Client: The target is the CRISPR-associated endoribonuclease Cas2 from Haliscomenobacteraceae.

Target sequence: MHLISYDIQDDALRLQLAKLLIQFGLHRIQYSVFMGRLKASRLPKLQKALQSLQAGKRWHSEDSIMLLPLHQYSEDNLEFIGPLPDRWLEITEKIHTLIL

Starting minibinder: SAEEVVRKAIERLKERGAPEIMIEILEKVLEKVKNGVEVRVIVDENDVVIADEDDEFMVFLSFDDDSIELIALGLDGDVSIHQ

Computed backbone of the complex, before any changes:
Amino acid sequence: MHLISYDIQDDALRLQLAKLLIQFGLHRIQYSVFMGRLKASRLPKLQKALQSLQAGKRWHSEDSIMLLPLHQYSEDNLEFIGPLPDRWLEITEKIHTLIL
Amino acid sequence: SAEEVVRKAIERLKERGAPEIMIEILEKVLEKVKNGVEVRVIVDENDVVIADEDDEFMVFLSFDDDSIELIALGLDGDVSIHQ
């Protein structure tokens, strides 16, 4: 399980980053926070795609992307103050997605 | 050159017997490059990343031993195709 958080100034780049994370199978849990499972073989591939965005002309010097691997204990004990994210049970694999 | 990178990616897709939709997506990218769209590329042994310099589209292509993954953003929508 990985948590990815970002701080991107440019609106178009921020939208493209969100789309990229969605296409890698991650789920938005907050405005600029995504979470999902990445096989060890897929993490370097996502990192390469993120580096391509960093190399683009819309990237500002203060922009950042944080990638955090989550242990199962942290995943199981994650708490929300406020509403749960959409599809939280699917994101944490408490239920299986029947449609792909 | 970026054009050469895209042409080689198309050839590799054809050699691997990739679904026609993957080849069609890369051919759209090739036509854009031929028409003067500037792109940047990251290429290694098994992965190709192609992004236009104005960040309007991006293609990620990955070859594994038994599978091919393609992610395309901003080319008539957003798609992910595996194998």

Consultant: All structures and binding effects here are predictions rather than measurements, so they may be mistaken.

Client: The first substitution is E53D, in a binder loop where the glutamate only grazes the target's K57. How does it do?

Consultant: It scores above the starting design and becomes the current lead. D53 rests against K57 and forms a salt bridge with it, while binder L73 picks up target Q16. The shorter side chain probably fits more snugly beside the lysine.

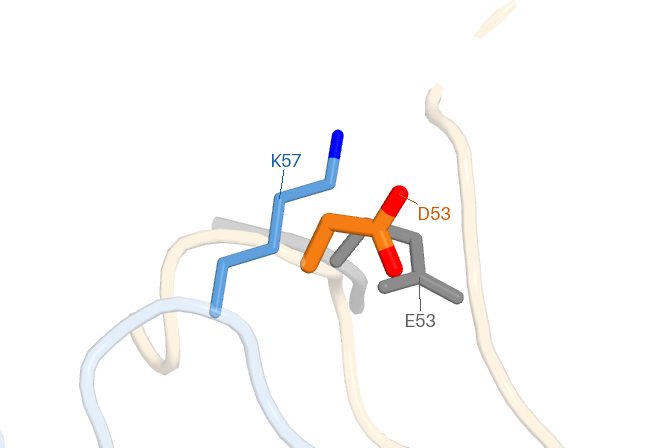
E53D beside target K57, with the old side chain in gray, the new one in orange and the target in blue. Only one of the repeated predictions is pictured each time, with dashes for its possible hydrogen bonds; a bond that most other predictions lack is treated as absent in the text.

Client: What about D78T? That aspartate, on the binder's fifth strand, lies against target K19 and forms a salt bridge with it.

Consultant: The mutant scores below the current lead. T78 touches target Q23 instead, and binder S80 loses its backbone hydrogen bond to that glutamine. Small gains elsewhere apparently cannot replace the charge pair.

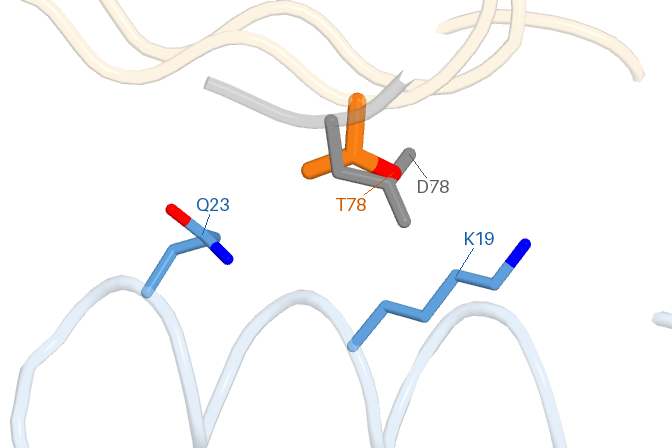
D78T with target K19 and Q23.

Client: And D64I, on the third strand, where the aspartate makes a salt bridge with target K45?

Consultant: That one scores far below the current lead. Isoleucine still touches K45 but cannot balance its positive charge, which is the likely cost.

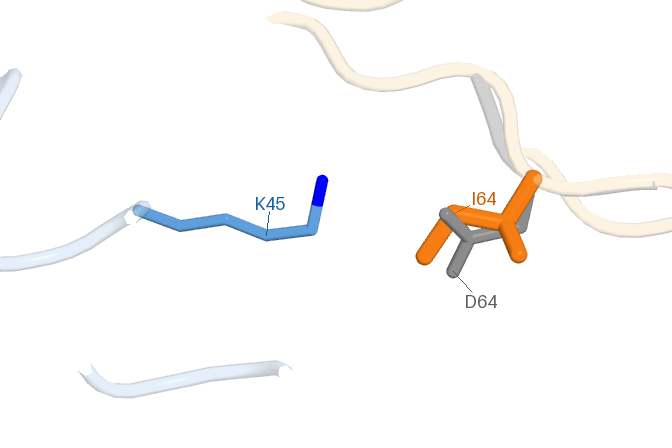
D64I with target K45.

Client: Take F57E with M58E, also on the third strand. F57 skims target Q16, and M58 nestles against the target's L20, A49 and L53.

Consultant: Together they score far below the current lead. E57 still hardly meets Q16, while E58 hydrogen-bonds to target Q16 and S52 and gives up the methionine's nonpolar contacts. A charge beside that greasy patch may be costly, though either substitution could be responsible.

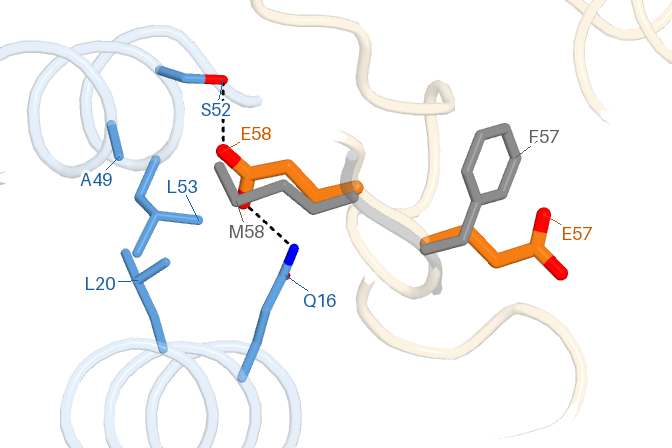
M58E and F57E with target Q16, L20, A49, S52 and L53.

Client: How about D44N with L73V? D44, in a loop, has a salt bridge to target K48. L73, on the fourth strand, covers target Q16, K19 and L20.

Consultant: This mutant lands far below the current lead in score. Neutral N44 scarcely reaches K48, and the smaller V73 keeps only K19. A charge pair and some hydrophobic cover vanish together, so their shares of the loss cannot be separated.

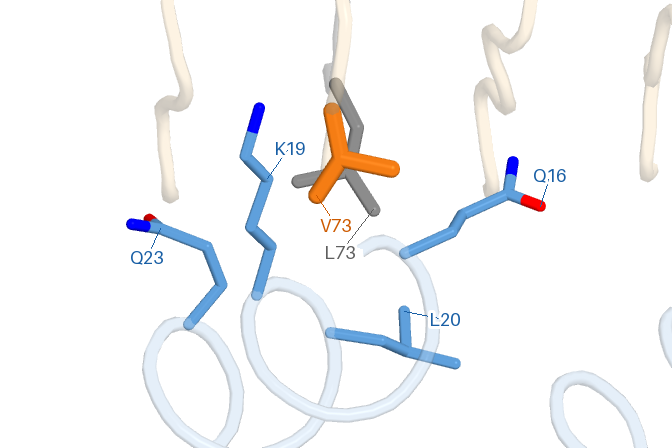
L73V with target Q16, K19, L20 and Q23.

Client: What does M58I do alone, given the methionine's contacts with target L20, A49 and L53?

Consultant: It scores below the current lead. I58 leans on target Q16 instead, and the binder also loses the contact from L73 to Q16 and the bond from S80 to Q23. Isoleucine branches close to the backbone, and that shape may sit awkwardly here.

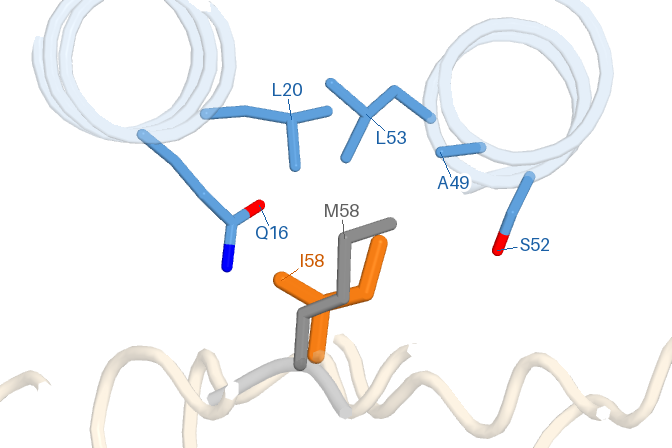
M58I with target Q16, L20, A49, S52 and L53.

Client: Consider D47E on the second strand. In the current lead, the aspartate forms salt bridges with both K45 and K48 of the target.

Consultant: The score drops below the current lead's. E47 lies along both lysines but pairs its charge only with K48. The extra carbon presumably carries the acid past the spot where it can serve both.

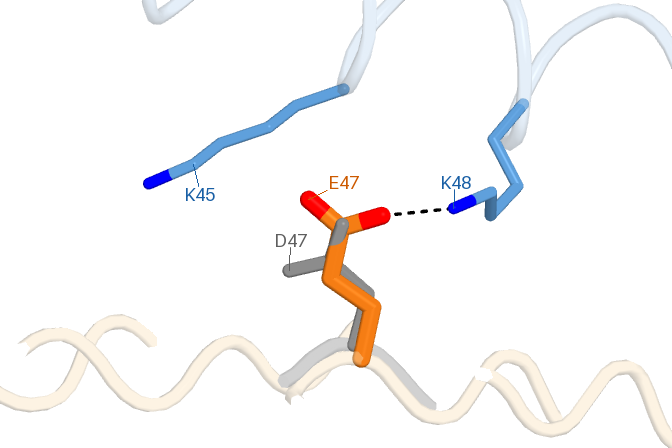
D47E with target K45 and K48.

Client: What if D78, the partner of target K19, takes the substitution D78L?

Consultant: The mutant scores below the current lead. Like threonine, leucine settles against target Q23, and binder L73 also slips off target Q16 and K19. Added hydrophobic bulk seems a poor exchange for the salt bridge.

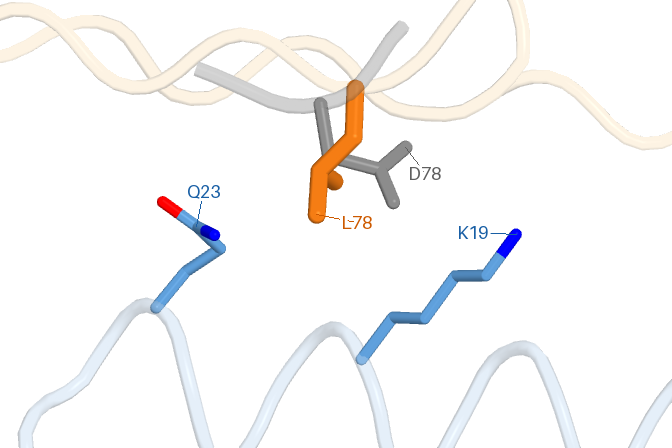
D78L with target K19 and Q23.

Client: And F60E? That third-strand ring sits against target F24 and K45.

Consultant: It scores about level with the current lead, which stays. E60 keeps K45 but loses F24. K45 also trades salt-bridge partners, from binder D47 to binder E69. That rearrangement may offset the missing ring, but the contacts do not settle it.

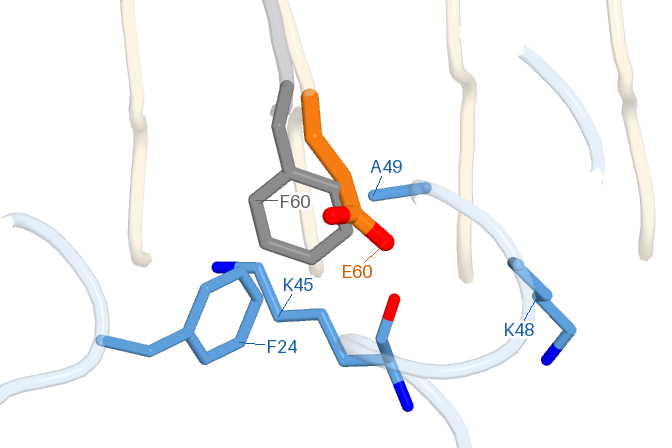
F60E with target F24, K45, K48 and A49.

Client: Next is D55A with M58L. The binder's loop residue D55 only brushes target L13, Q16, L53, G56, K57 and R58, while M58 contacts L20, A49 and L53.

Consultant: The pair scores above the current lead, and both substitutions are carried forward. Binder A55 tucks against target A12 and L13, L58 rests on target Q16, and the backbone of binder F57 gains a hydrogen bond to Q16. Replacing a poorly paired acid with a small nonpolar group may let the loop settle closer. Neither substitution is isolated, however, so the credit cannot be assigned.

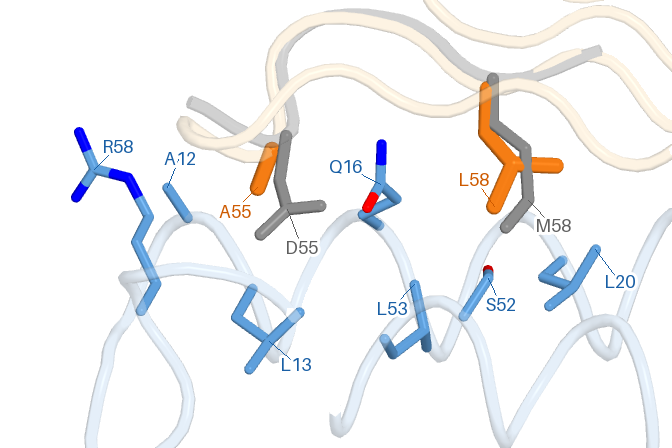
M58L and D55A with target A12, L13, Q16, L20, S52, L53 and R58.

Client: From there, how does A55Y with L73E fare? The binder's alanine touches target A12 and L13, and its leucine touches K19 and L20.

Consultant: It scores far below the current lead. Y55 spreads over target L13, Q16, L53, G56 and R58, hydrogen-bonding to the backbones of L53 and G56. E73 retains both neighbors and bonds to the backbone of L20. More contacts need not mean a better fit: the ring may crowd the loop, or the acid may be unwelcome against a leucine.

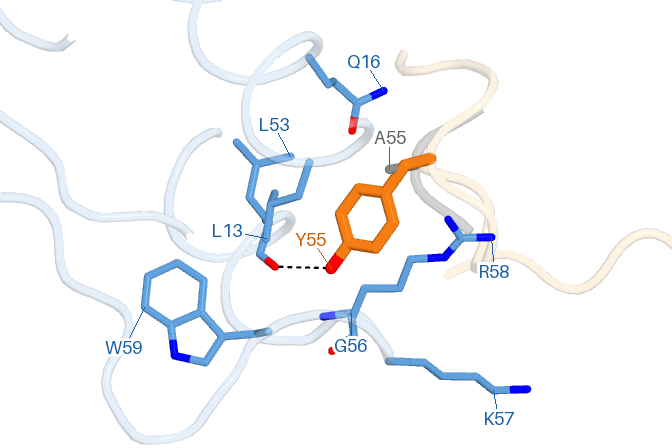
A55Y with target L13, Q16, L53, G56, K57, R58 and W59.

Client: What about S62L? This third-strand serine hydrogen-bonds to target K45.

Consultant: Its score falls far below the current lead's. The prediction cannot place this binder reliably, so there are no new contacts to interpret. Plausibly, leucine both removes the hydrogen bond and crowds the lysine.

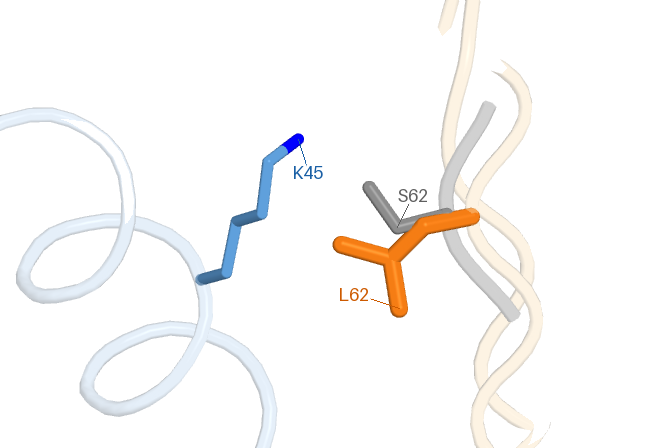
S62L with target K45.

Client: And F57S, where the phenylalanine's backbone hydrogen-bonds to target Q16?

Consultant: That mutant scores below the current lead. Serine keeps the same bond, so the contacts offer no explanation. The ring might help support the binder's own fold.

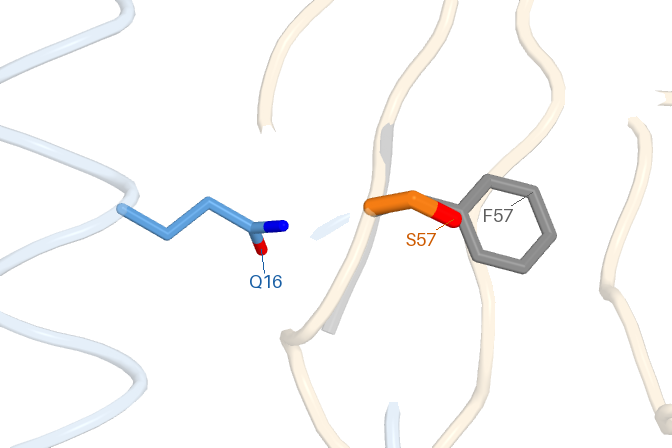
F57S with target Q16.

Client: How does D53N compare? In the current lead, that loop aspartate rests against target K57.

Consultant: It scores about the same, so D53 stays. Asparagine keeps the contact and adds a hydrogen bond between its backbone and that of K57. This suggests that size matters more than charge at this position.

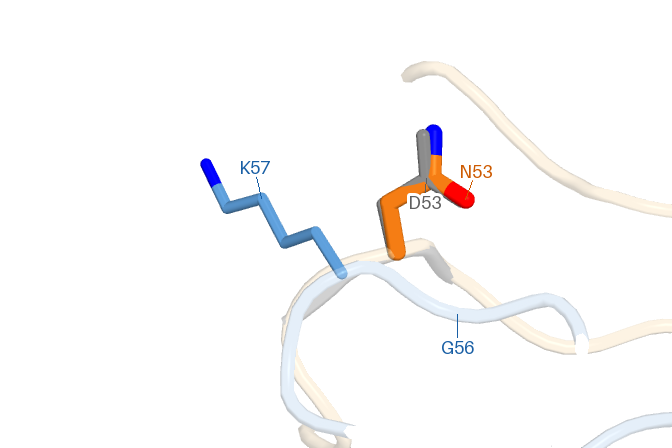
D53N with target G56 and K57.

Client: Take S80I, on the fifth strand, where the serine's backbone hydrogen-bonds to target Q23.

Consultant: The current lead stays, as this mutant scores below it. I80 presses on Q23 without the bond, and binder L58 gains target L20. A bulky nonpolar group may be a poor match for the polar glutamine.

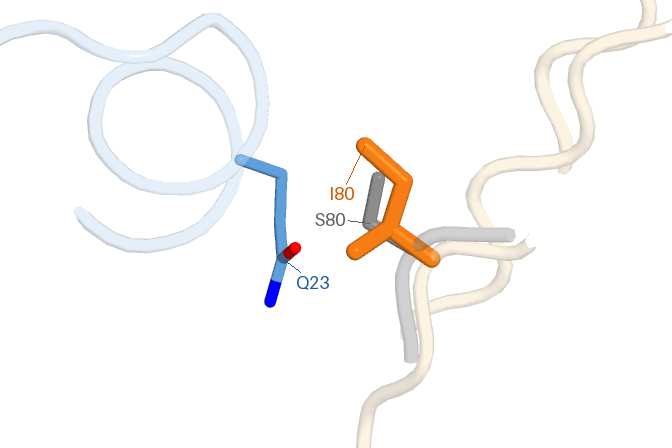
S80I with target Q23.

Client: What happens with D78G, at the aspartate that pairs with target K19?

Consultant: It scores below the current lead. The glycine backbone hydrogen-bonds to target Q23, but the salt bridge is gone, as is binder V49's contact with target K48. Threonine, leucine and glycine all give up the K19 pairing, which points to the charge as what counts.

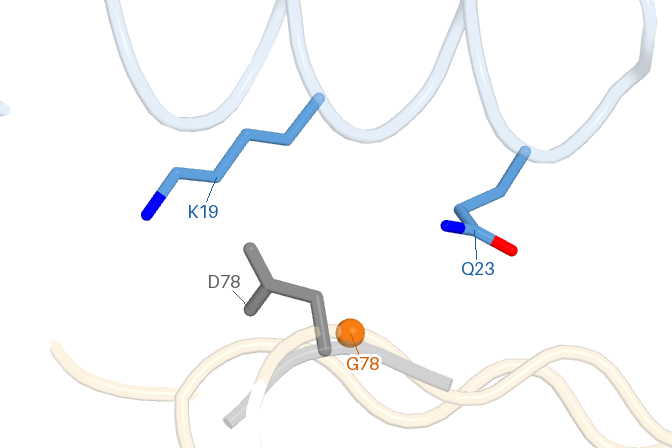
D78G with target K19 and Q23.

Client: And R40N on the first strand? The arginine hydrogen-bonds to the backbone of target S52 and lies over the target's A55 and G56.

Consultant: This one scores above the current lead and takes its place. N40 keeps only the contact with target A55, and binder S80 loses its bond to Q23, but a binder loop engages more fully. D53 gains a hydrogen bond to the backbone of target K57, D54 rests against that lysine, and the backbone of binder A55 bonds to target Q16. Removing a long, positive side chain near the target's K57 and R58 may ease the loop's approach.

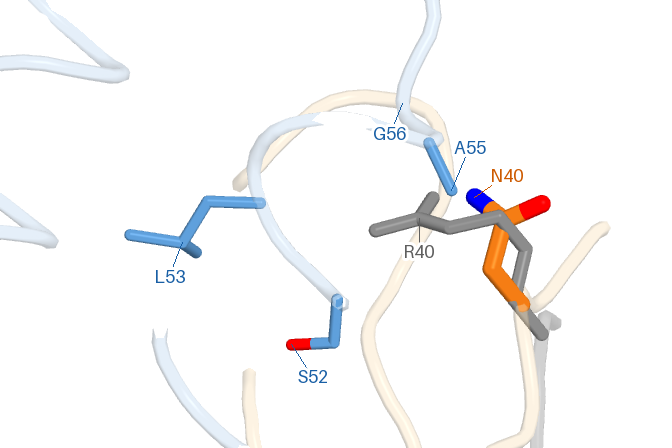
R40N with target S52, L53, A55 and G56.

Client: What about D64E, where the aspartate has its salt bridge to target K45?

Consultant: It scores on a par with the current lead, so D64 remains. Glutamate preserves the bridge. Set beside the isoleucine result, this suggests the position needs a negative charge but tolerates either length.

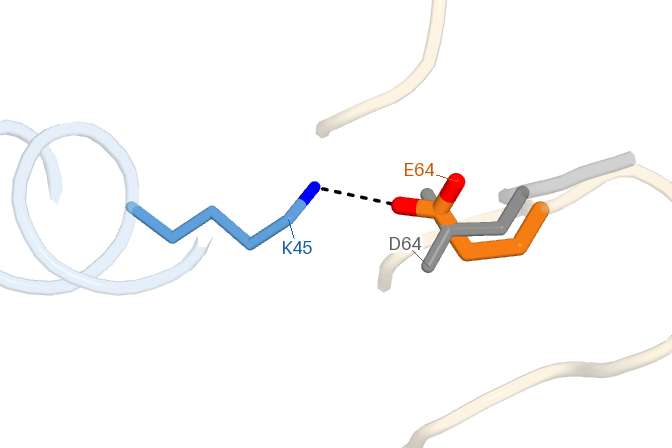
D64E with target K45.

Client: Which design is best overall?

Consultant: The one carrying R40N, E53D, D55A and M58L. It scores far above the start, and its interface is predicted with confidence.

Final sequence: SAEEVVRKAIERLKERGAPEIMIEILEKVLEKVKNGVEVNVIVDENDVVIADDDAEFLVFLSFDDDSIELIALGLDGDVSIHQ

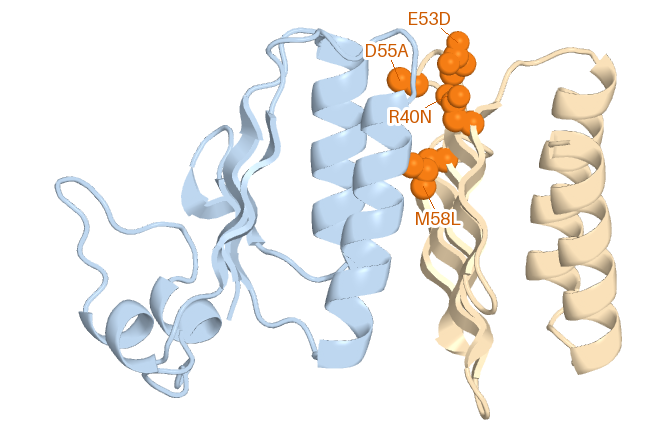
The final complex, with the target in pale blue, the binder in pale orange and side chains that differ from the start as orange spheres.

Client: So what does this target want from a binder?

Consultant: The predictions favor a sheet laid across the target's helices, with acids facing its lysines. That means either acid at binder position 64 for K45, aspartate at 47 for K45 and K48, and aspartate at 78 for K19. A small polar serine at 62 also serves K45. Binder D44, D54 and E69 add salt bridges to target K48, K57 and R58, and R42 respectively, though none is tested alone.

Between the charges, binder L73 covers target K19 and L20, and I71 and F60 meet F24, although position 60 tolerates glutamate. Near the target's K57 loop, the predictions favor asparagine at 40 and aspartate or asparagine at 53. Alanine at 55 with leucine at 58 is favored as a pair, alongside phenylalanine at 57.

They argue against removing the charge at 64 or 78, lengthening 47, putting bulky nonpolar groups at 62 or 80, and using isoleucine at 58. Acids at 58 or 73, valine at 73 and tyrosine at 55 are also suspect, but that evidence comes only from double mutants.